Substitutions in an antibody Fv against a cyanobacterial ArsR-type protein

The starting design is an antibody Fv that sits against helices, loops and strands of an HTH arsR-type domain-containing protein from Cyanobacteriota. Every structure and binding outcome here is a computational prediction, and none comes from an assay.

Target: MDVLAEYFKVFSEPNRLAVLDALRDGPLNVTAVVEHTGLSQALVSKHLKLLTIAGVVQRRPQGSLVFYEVSDRAVFRLITQAEKLLLATRRQQLDALAASL

Starting design: VH: QVQLVQSGGGLVKPGGSLRLSCAASGFDIDRYRMSWIRQAPGKGLEWVSDIQGDDEDIEYADFVKGRLTISRDNVKNSMYLHMNSLRVEDTAVYYCARLQFDDAVWGQGTLVTVSA VL: EIVMTQSPGTLSLSPGETATLSCRASQMLRNNRFAWYQQRRGQAPRLLIYGAKNRATDTPDRFRGSGSGTDFILTISRLEPEDFAVYYCQYSNPTGYTFGQGTKLEIK

The prefixes H: and L: mark the antibody's heavy and light chains, and unprefixed residues belong to the target. Numbering runs sequentially along each chain.

CDR-H1 lies along the target loop that holds Asp25 and Pro27, with H:Arg33 gripping Asp25 through a salt bridge and a backbone hydrogen bond. CDR-H2 offers acidic side chains to Arg73 and Arg77. CDR-H3 and the light chain meet the helix carrying Ala32, Glu35 and His36, while L:Arg30 and L:Arg33 pair with Asp21.

Round 1 changes H:phenylalanine 101 to tryptophan. This CDR-H3 ring rests on Ala32, Glu35 and His36. Evaluated for its predicted effect on binding, the substitution is strongly unfavorable. The variant finds no reliable placement on the target, so its contacts cannot be read. The double ring may be too large for the site.

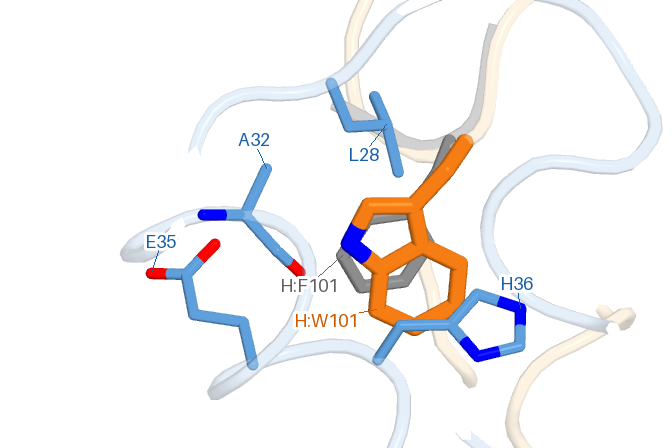
H:phenylalanine 101 to tryptophan near Ala32, Glu35 and His36, with the old side chain gray, the new one orange and target residues blue. Only one of the repeated predictions is pictured each time, with dashes for its possible hydrogen bonds; a bond that most other predictions lack is treated as absent in the text.

Round 2 changes H:glutamine 100 to isoleucine, replacing a CDR-H3 side chain that hydrogen bonds to the backbone of Pro27. Versus the starting design, this variant is probably the stronger binder, and it is carried forward. H:Ile100 lies against Asp25, and H:Tyr32 now also touches Gly26. A compact nonpolar side chain seems to fit this loop well enough to outweigh the lost hydrogen bond.

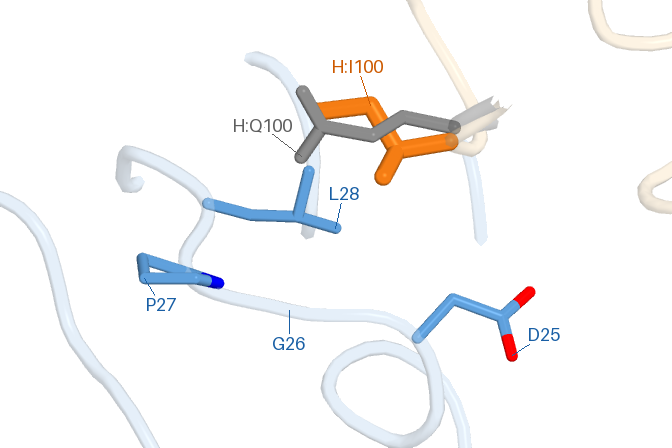
H:glutamine 100 to isoleucine beside Asp25, Gly26, Pro27 and Leu28.

Round 3 changes H:phenylalanine 101 to tyrosine, adding a hydroxyl to the ring on Ala32, Glu35 and His36. The flag here is a large predicted loss of affinity, and phenylalanine stays. The tyrosine hydrogen bonds to the backbone of Glu35 and His36 but leaves Ala32, and H:Asp102 comes near the like-charged Glu35. The new bonds may not repay the shifted packing and the cost of stripping water from a hydroxyl.

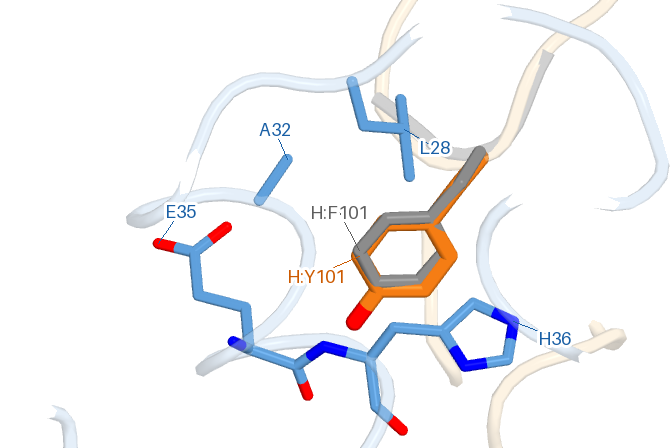
H:phenylalanine 101 to tyrosine with Ala32, Glu35 and His36.

Round 4 changes H:aspartate 102 to asparagine, at a CDR-H3 position that only grazes Leu28 and Ala32. The variant should bind about as well as the best design so far, which is kept. Asparagine brushes the same residues and Glu35. With so little contact, the charge probably matters little.

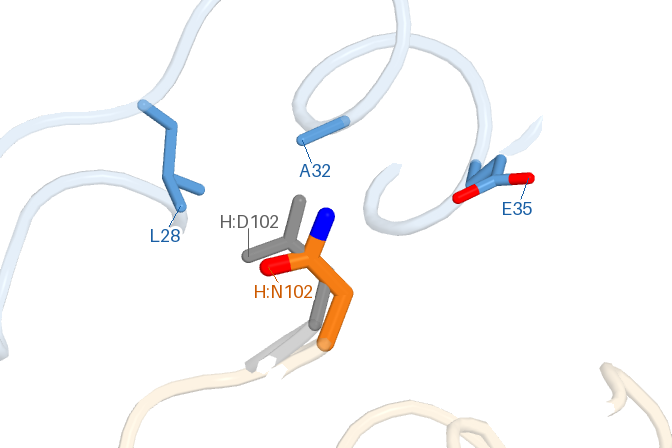
H:aspartate 102 to asparagine near Leu28, Ala32 and Glu35.

Round 5 changes H:arginine 31 to methionine. This CDR-H1 arginine forms a salt bridge with Glu69 while lying close to the positive Arg60. The predicted binding verdict is unfavorable, so arginine remains. Methionine touches Pro27 and avoids the like charge, but cannot pair with Glu69. The salt bridge appears to be worth more than the repulsion costs.

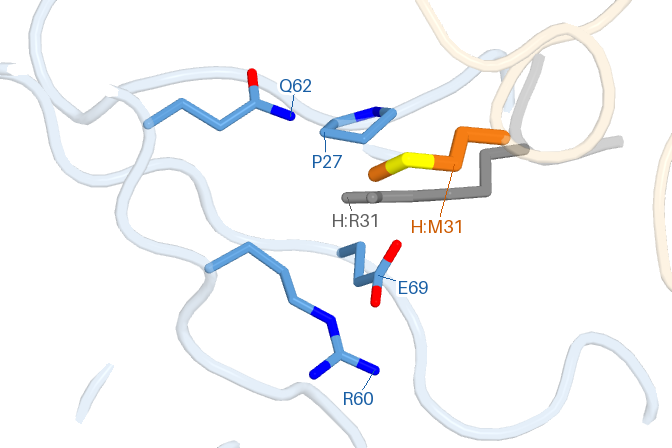
H:arginine 31 to methionine among Pro27, Arg60 and Glu69.

Round 6 combines H:glutamine 52 to isoleucine with H:phenylalanine 101 to histidine. The glutamine, in CDR-H2, lies against Asp25 and Arg73 and hydrogen bonds to Arg73 and the Arg24 backbone, while the phenylalanine covers its helical patch. The computed call on binding is unfavorable, and neither is kept. H:Ile52 retains the packing without the hydrogen bonds. H:His101 stays on the patch and adds hydrogen bonds to all three of its residues. Either could be responsible, though the result fits a preference for a nonpolar ring at H:101.

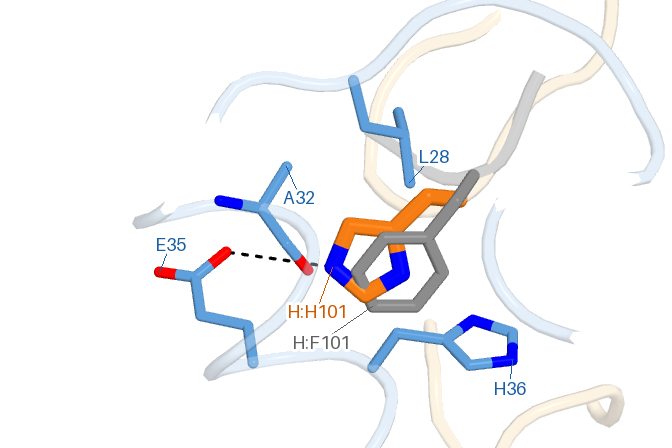
H:phenylalanine 101 to histidine against Ala32, Glu35 and His36.

Round 7 pairs H:glutamine 52 to threonine with H:aspartate 102 to proline. The first residue links Arg24, Asp25 and Arg73, and the second lightly touches Leu28 and Ala32. Versus the best design so far, this is probably a much weaker binder, and it is set aside. H:Thr52 contacts only Arg73, and H:Pro102 skims Ala32. Elsewhere, H:Phe101 leaves Glu35, H:Asp55 loses its salt bridge to Arg77, and L:Asn32 loses a hydrogen bond to His36. Proline may distort CDR-H3, but the two effects cannot be separated.

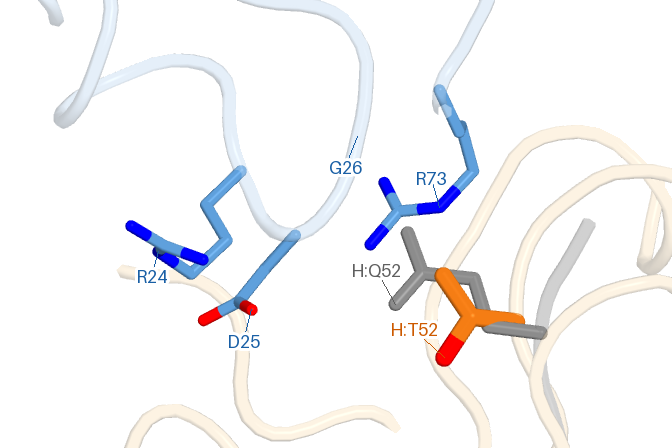
H:glutamine 52 to threonine near Arg24, Asp25 and Arg73.

Round 8 changes H:aspartate 55 to proline and L:tyrosine 50 to threonine. The CDR-H2 aspartate pairs with Arg77, and the framework tyrosine lies on Glu35 and hydrogen bonds to it. The prediction flags little or no change in affinity, and the design stays as it was. Neither new residue keeps a steady hold on the target. The lost interactions may contribute little, perhaps because water competes for them.

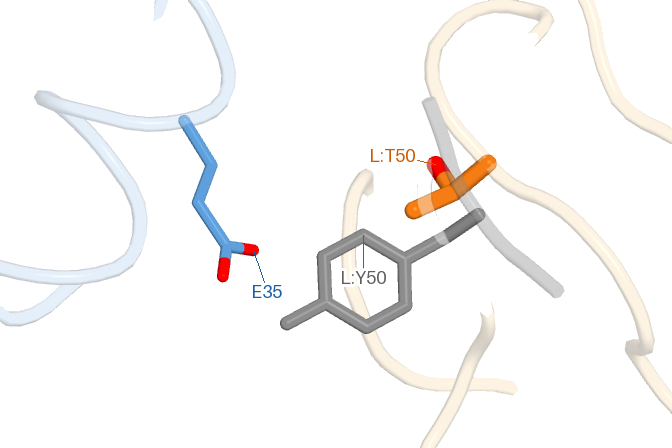
L:tyrosine 50 to threonine beside Glu35.

Round 9 changes H:aspartate 30 to tyrosine and L:asparagine 54 to phenylalanine. The CDR-H1 aspartate has no lasting target contact, and the CDR-L2 asparagine just reaches Glu35. The variant should bind more tightly than the best design so far, and both substitutions are carried forward. L:Phe54 rests on Glu35, H:Tyr30 stays clear of the target, and H:Arg31 picks up Pro27. A ring covering the glutamate's nonpolar stem is a plausible reason, although neither substitution is tested alone.

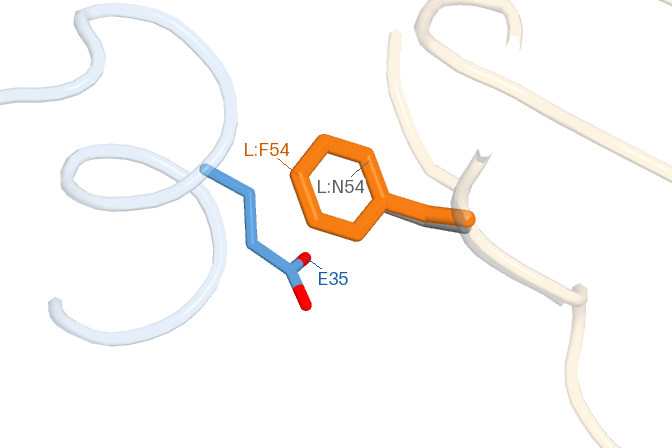
L:asparagine 54 to phenylalanine beside Glu35.

Round 10 changes H:tyrosine 32 to tryptophan, H:glycine 53 to leucine and L:tyrosine 50 to lysine. The old residues respectively cover Gly26 and Pro27, graze Arg73, and hold Glu35. For this trio the predicted verdict is unfavorable, and none is adopted. H:Trp32 keeps the loop contacts, H:Leu53 meets Asp25 and Arg73, and L:Lys50 pairs with Glu35. However, H:Arg31 no longer lies against Pro27 or Arg60, and H:Gln52 loses its bond to Arg24. The added bulk may displace these neighbors.

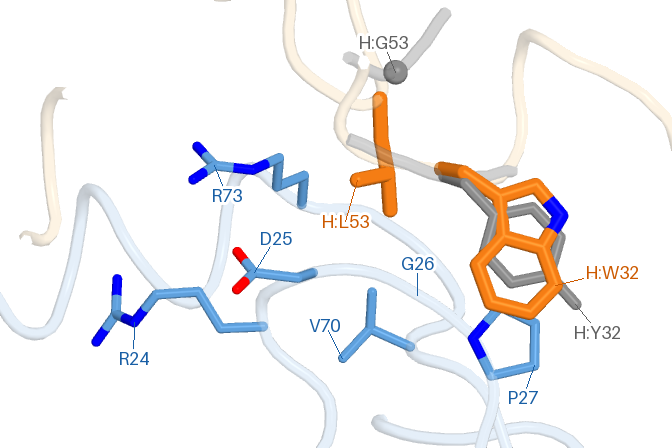
H:tyrosine 32 to tryptophan and H:glycine 53 to leucine around Asp25, Gly26, Pro27 and Arg73.

Round 11 changes H:aspartate 57 to glutamate. In the best design so far, this CDR-H2 acid pairs with Arg73. The call on predicted binding is neutral, and the substitution is not taken up. The longer side chain lies along Arg73 and forms salt bridges with both Arg73 and Arg77, yet the extra reach brings no evident benefit by itself.

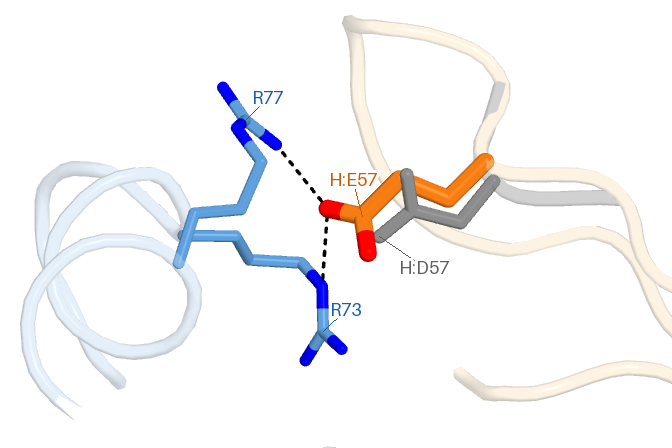
H:aspartate 57 to glutamate facing Arg73 and Arg77.

Round 12 changes H:arginine 33 to tyrosine, H:aspartate 102 to valine and L:phenylalanine 54 to aspartate. These residues contact Asp25, Ala32 and Glu35, respectively. The variant is probably a far weaker binder than the best design so far and is dropped. No dependable bound structure emerges. Removing the salt bridge to Asp25 and putting an acid beside Glu35 are both plausible causes.

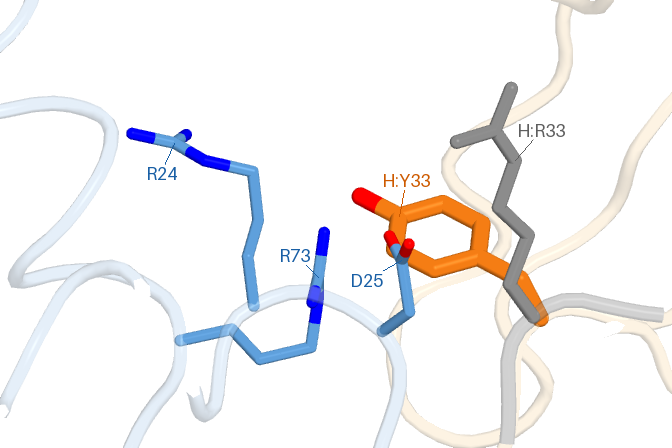
H:arginine 33 to tyrosine near Arg24, Asp25 and Arg73, with the variant overlaid on the earlier design's pose.

Round 13 changes H:glutamine 52 to valine, H:glutamate 56 to proline and H:aspartate 57 to glutamate. The glutamine contacts Arg24, Asp25 and Arg73, the glutamate has no steady partner, and the aspartate pairs with Arg73. The flag is a predicted affinity gain, and all three are carried forward. H:Val52 touches Arg73, H:Pro56 remains off the target, and H:Glu57 pairs with both arginines. H:Asp55 lets go of Arg77, and H:Arg33 comes near the like-charged Arg73. These contacts do not readily explain the gain. Since H:Glu57 alone is neutral, valine, proline or the combination probably matters, perhaps by steadying CDR-H2.

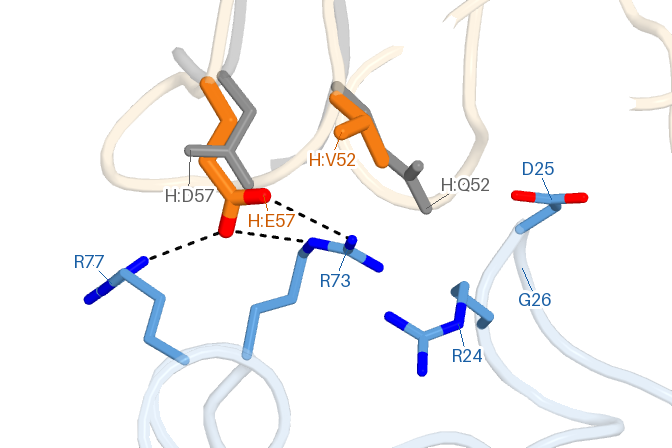
H:glutamine 52 to valine and H:aspartate 57 to glutamate with Asp25, Arg73 and Arg77.

Round 14 changes H:tyrosine 32 to alanine, H:phenylalanine 101 to tyrosine and L:tyrosine 50 to arginine. The three rings lie respectively on Gly26 and Pro27, on the Ala32 patch, and on Glu35. This variant should bind less tightly than the best design so far, which is retained. H:Ala32 hardly reaches the target loop, H:Tyr101 trades Ala32 for Leu28 and hydrogen bonds to Glu35, and L:Arg50 forms a salt bridge with Glu35. Round 3 makes H:Tyr101 a suspect, and the lost cover over Pro27 may contribute.

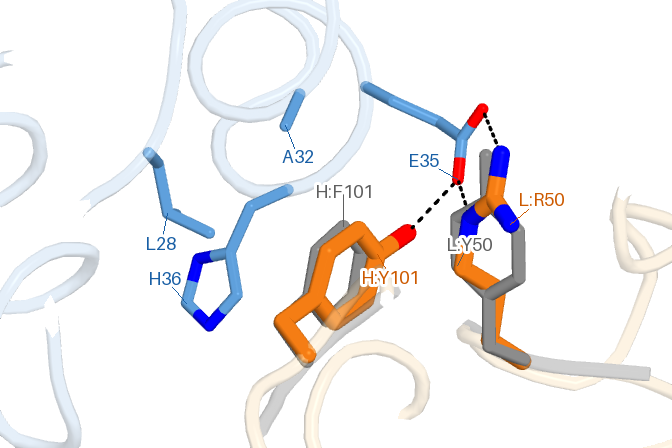
H:phenylalanine 101 to tyrosine and L:tyrosine 50 to arginine around Leu28, Ala32, Glu35 and His36.

Round 15 changes H:tyrosine 32 to tryptophan, L:asparagine 32 to lysine and L:phenylalanine 54 to glutamine. The tyrosine covers Gly26 and Pro27, the CDR-L1 asparagine hydrogen bonds to the side chain and backbone of His36, and the phenylalanine rests on Glu35. The computed verdict on binding is strongly unfavorable, and none is kept. H:Trp32 stays on the loop, L:Lys32 swaps the hydrogen bonds for a salt bridge to Asp21, and L:Gln54 leaves the target. H:Ile100, H:Phe101 and L:Tyr50 also lose packing, which suggests a broad loosening that cannot be assigned to one substitution.

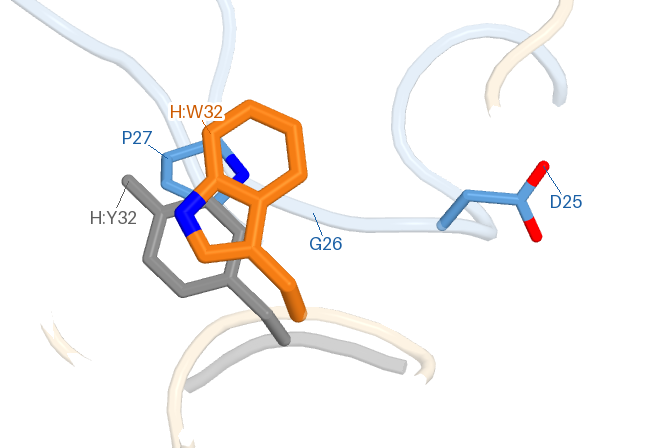
H:tyrosine 32 to tryptophan beside Asp25, Gly26 and Pro27.

The best design overall comes from round 13 and carries H:Tyr30, H:Val52, H:Pro56, H:Glu57, H:Ile100 and L:Phe54. It is predicted to bind far better than the start, with a confidently modelled interface.

Final design: VH: QVQLVQSGGGLVKPGGSLRLSCAASGFDIYRYRMSWIRQAPGKGLEWVSDIVGDDPEIEYADFVKGRLTISRDNVKNSMYLHMNSLRVEDTAVYYCARLIFDDAVWGQGTLVTVSA VL: EIVMTQSPGTLSLSPGETATLSCRASQMLRNNRFAWYQQRRGQAPRLLIYGAKFRATDTPDRFRGSGSGTDFILTISRLEPEDFAVYYCQYSNPTGYTFGQGTKLEIK

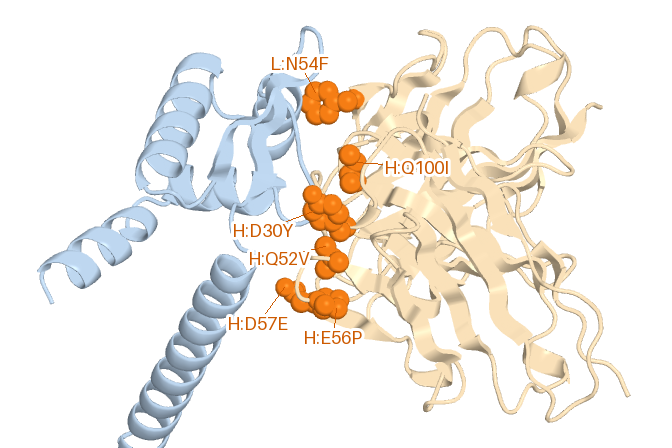
The final complex, with the target pale blue, the binder pale orange and side chains that differ from the start as orange spheres.

Against this target, the predictions favor phenylalanine at H:101 over Ala32, Glu35 and His36, isoleucine at H:100 against Asp25, and arginine at H:31 for Glu69. With less certainty, because the evidence comes from combined substitutions, they favor H:Arg33 on Asp25, H:Tyr32 over Gly26 and Pro27, L:Asn32 on His36 and L:Phe54 on Glu35. At Arg73 and Arg77, they favor an acid at H:57 accompanied by H:Val52 and H:Pro56. The aspartate's charge at H:102 and the polar contacts of H:55 and L:50 appear dispensable.

The predictions argue against larger or more polar rings at H:101, and every variant that resizes H:Tyr32 also fares worse, though never with that change alone. Added hydrogen bonds or salt bridges are no assurance of better predicted binding, especially around Glu35 and His36, where close nonpolar packing seems to count for more.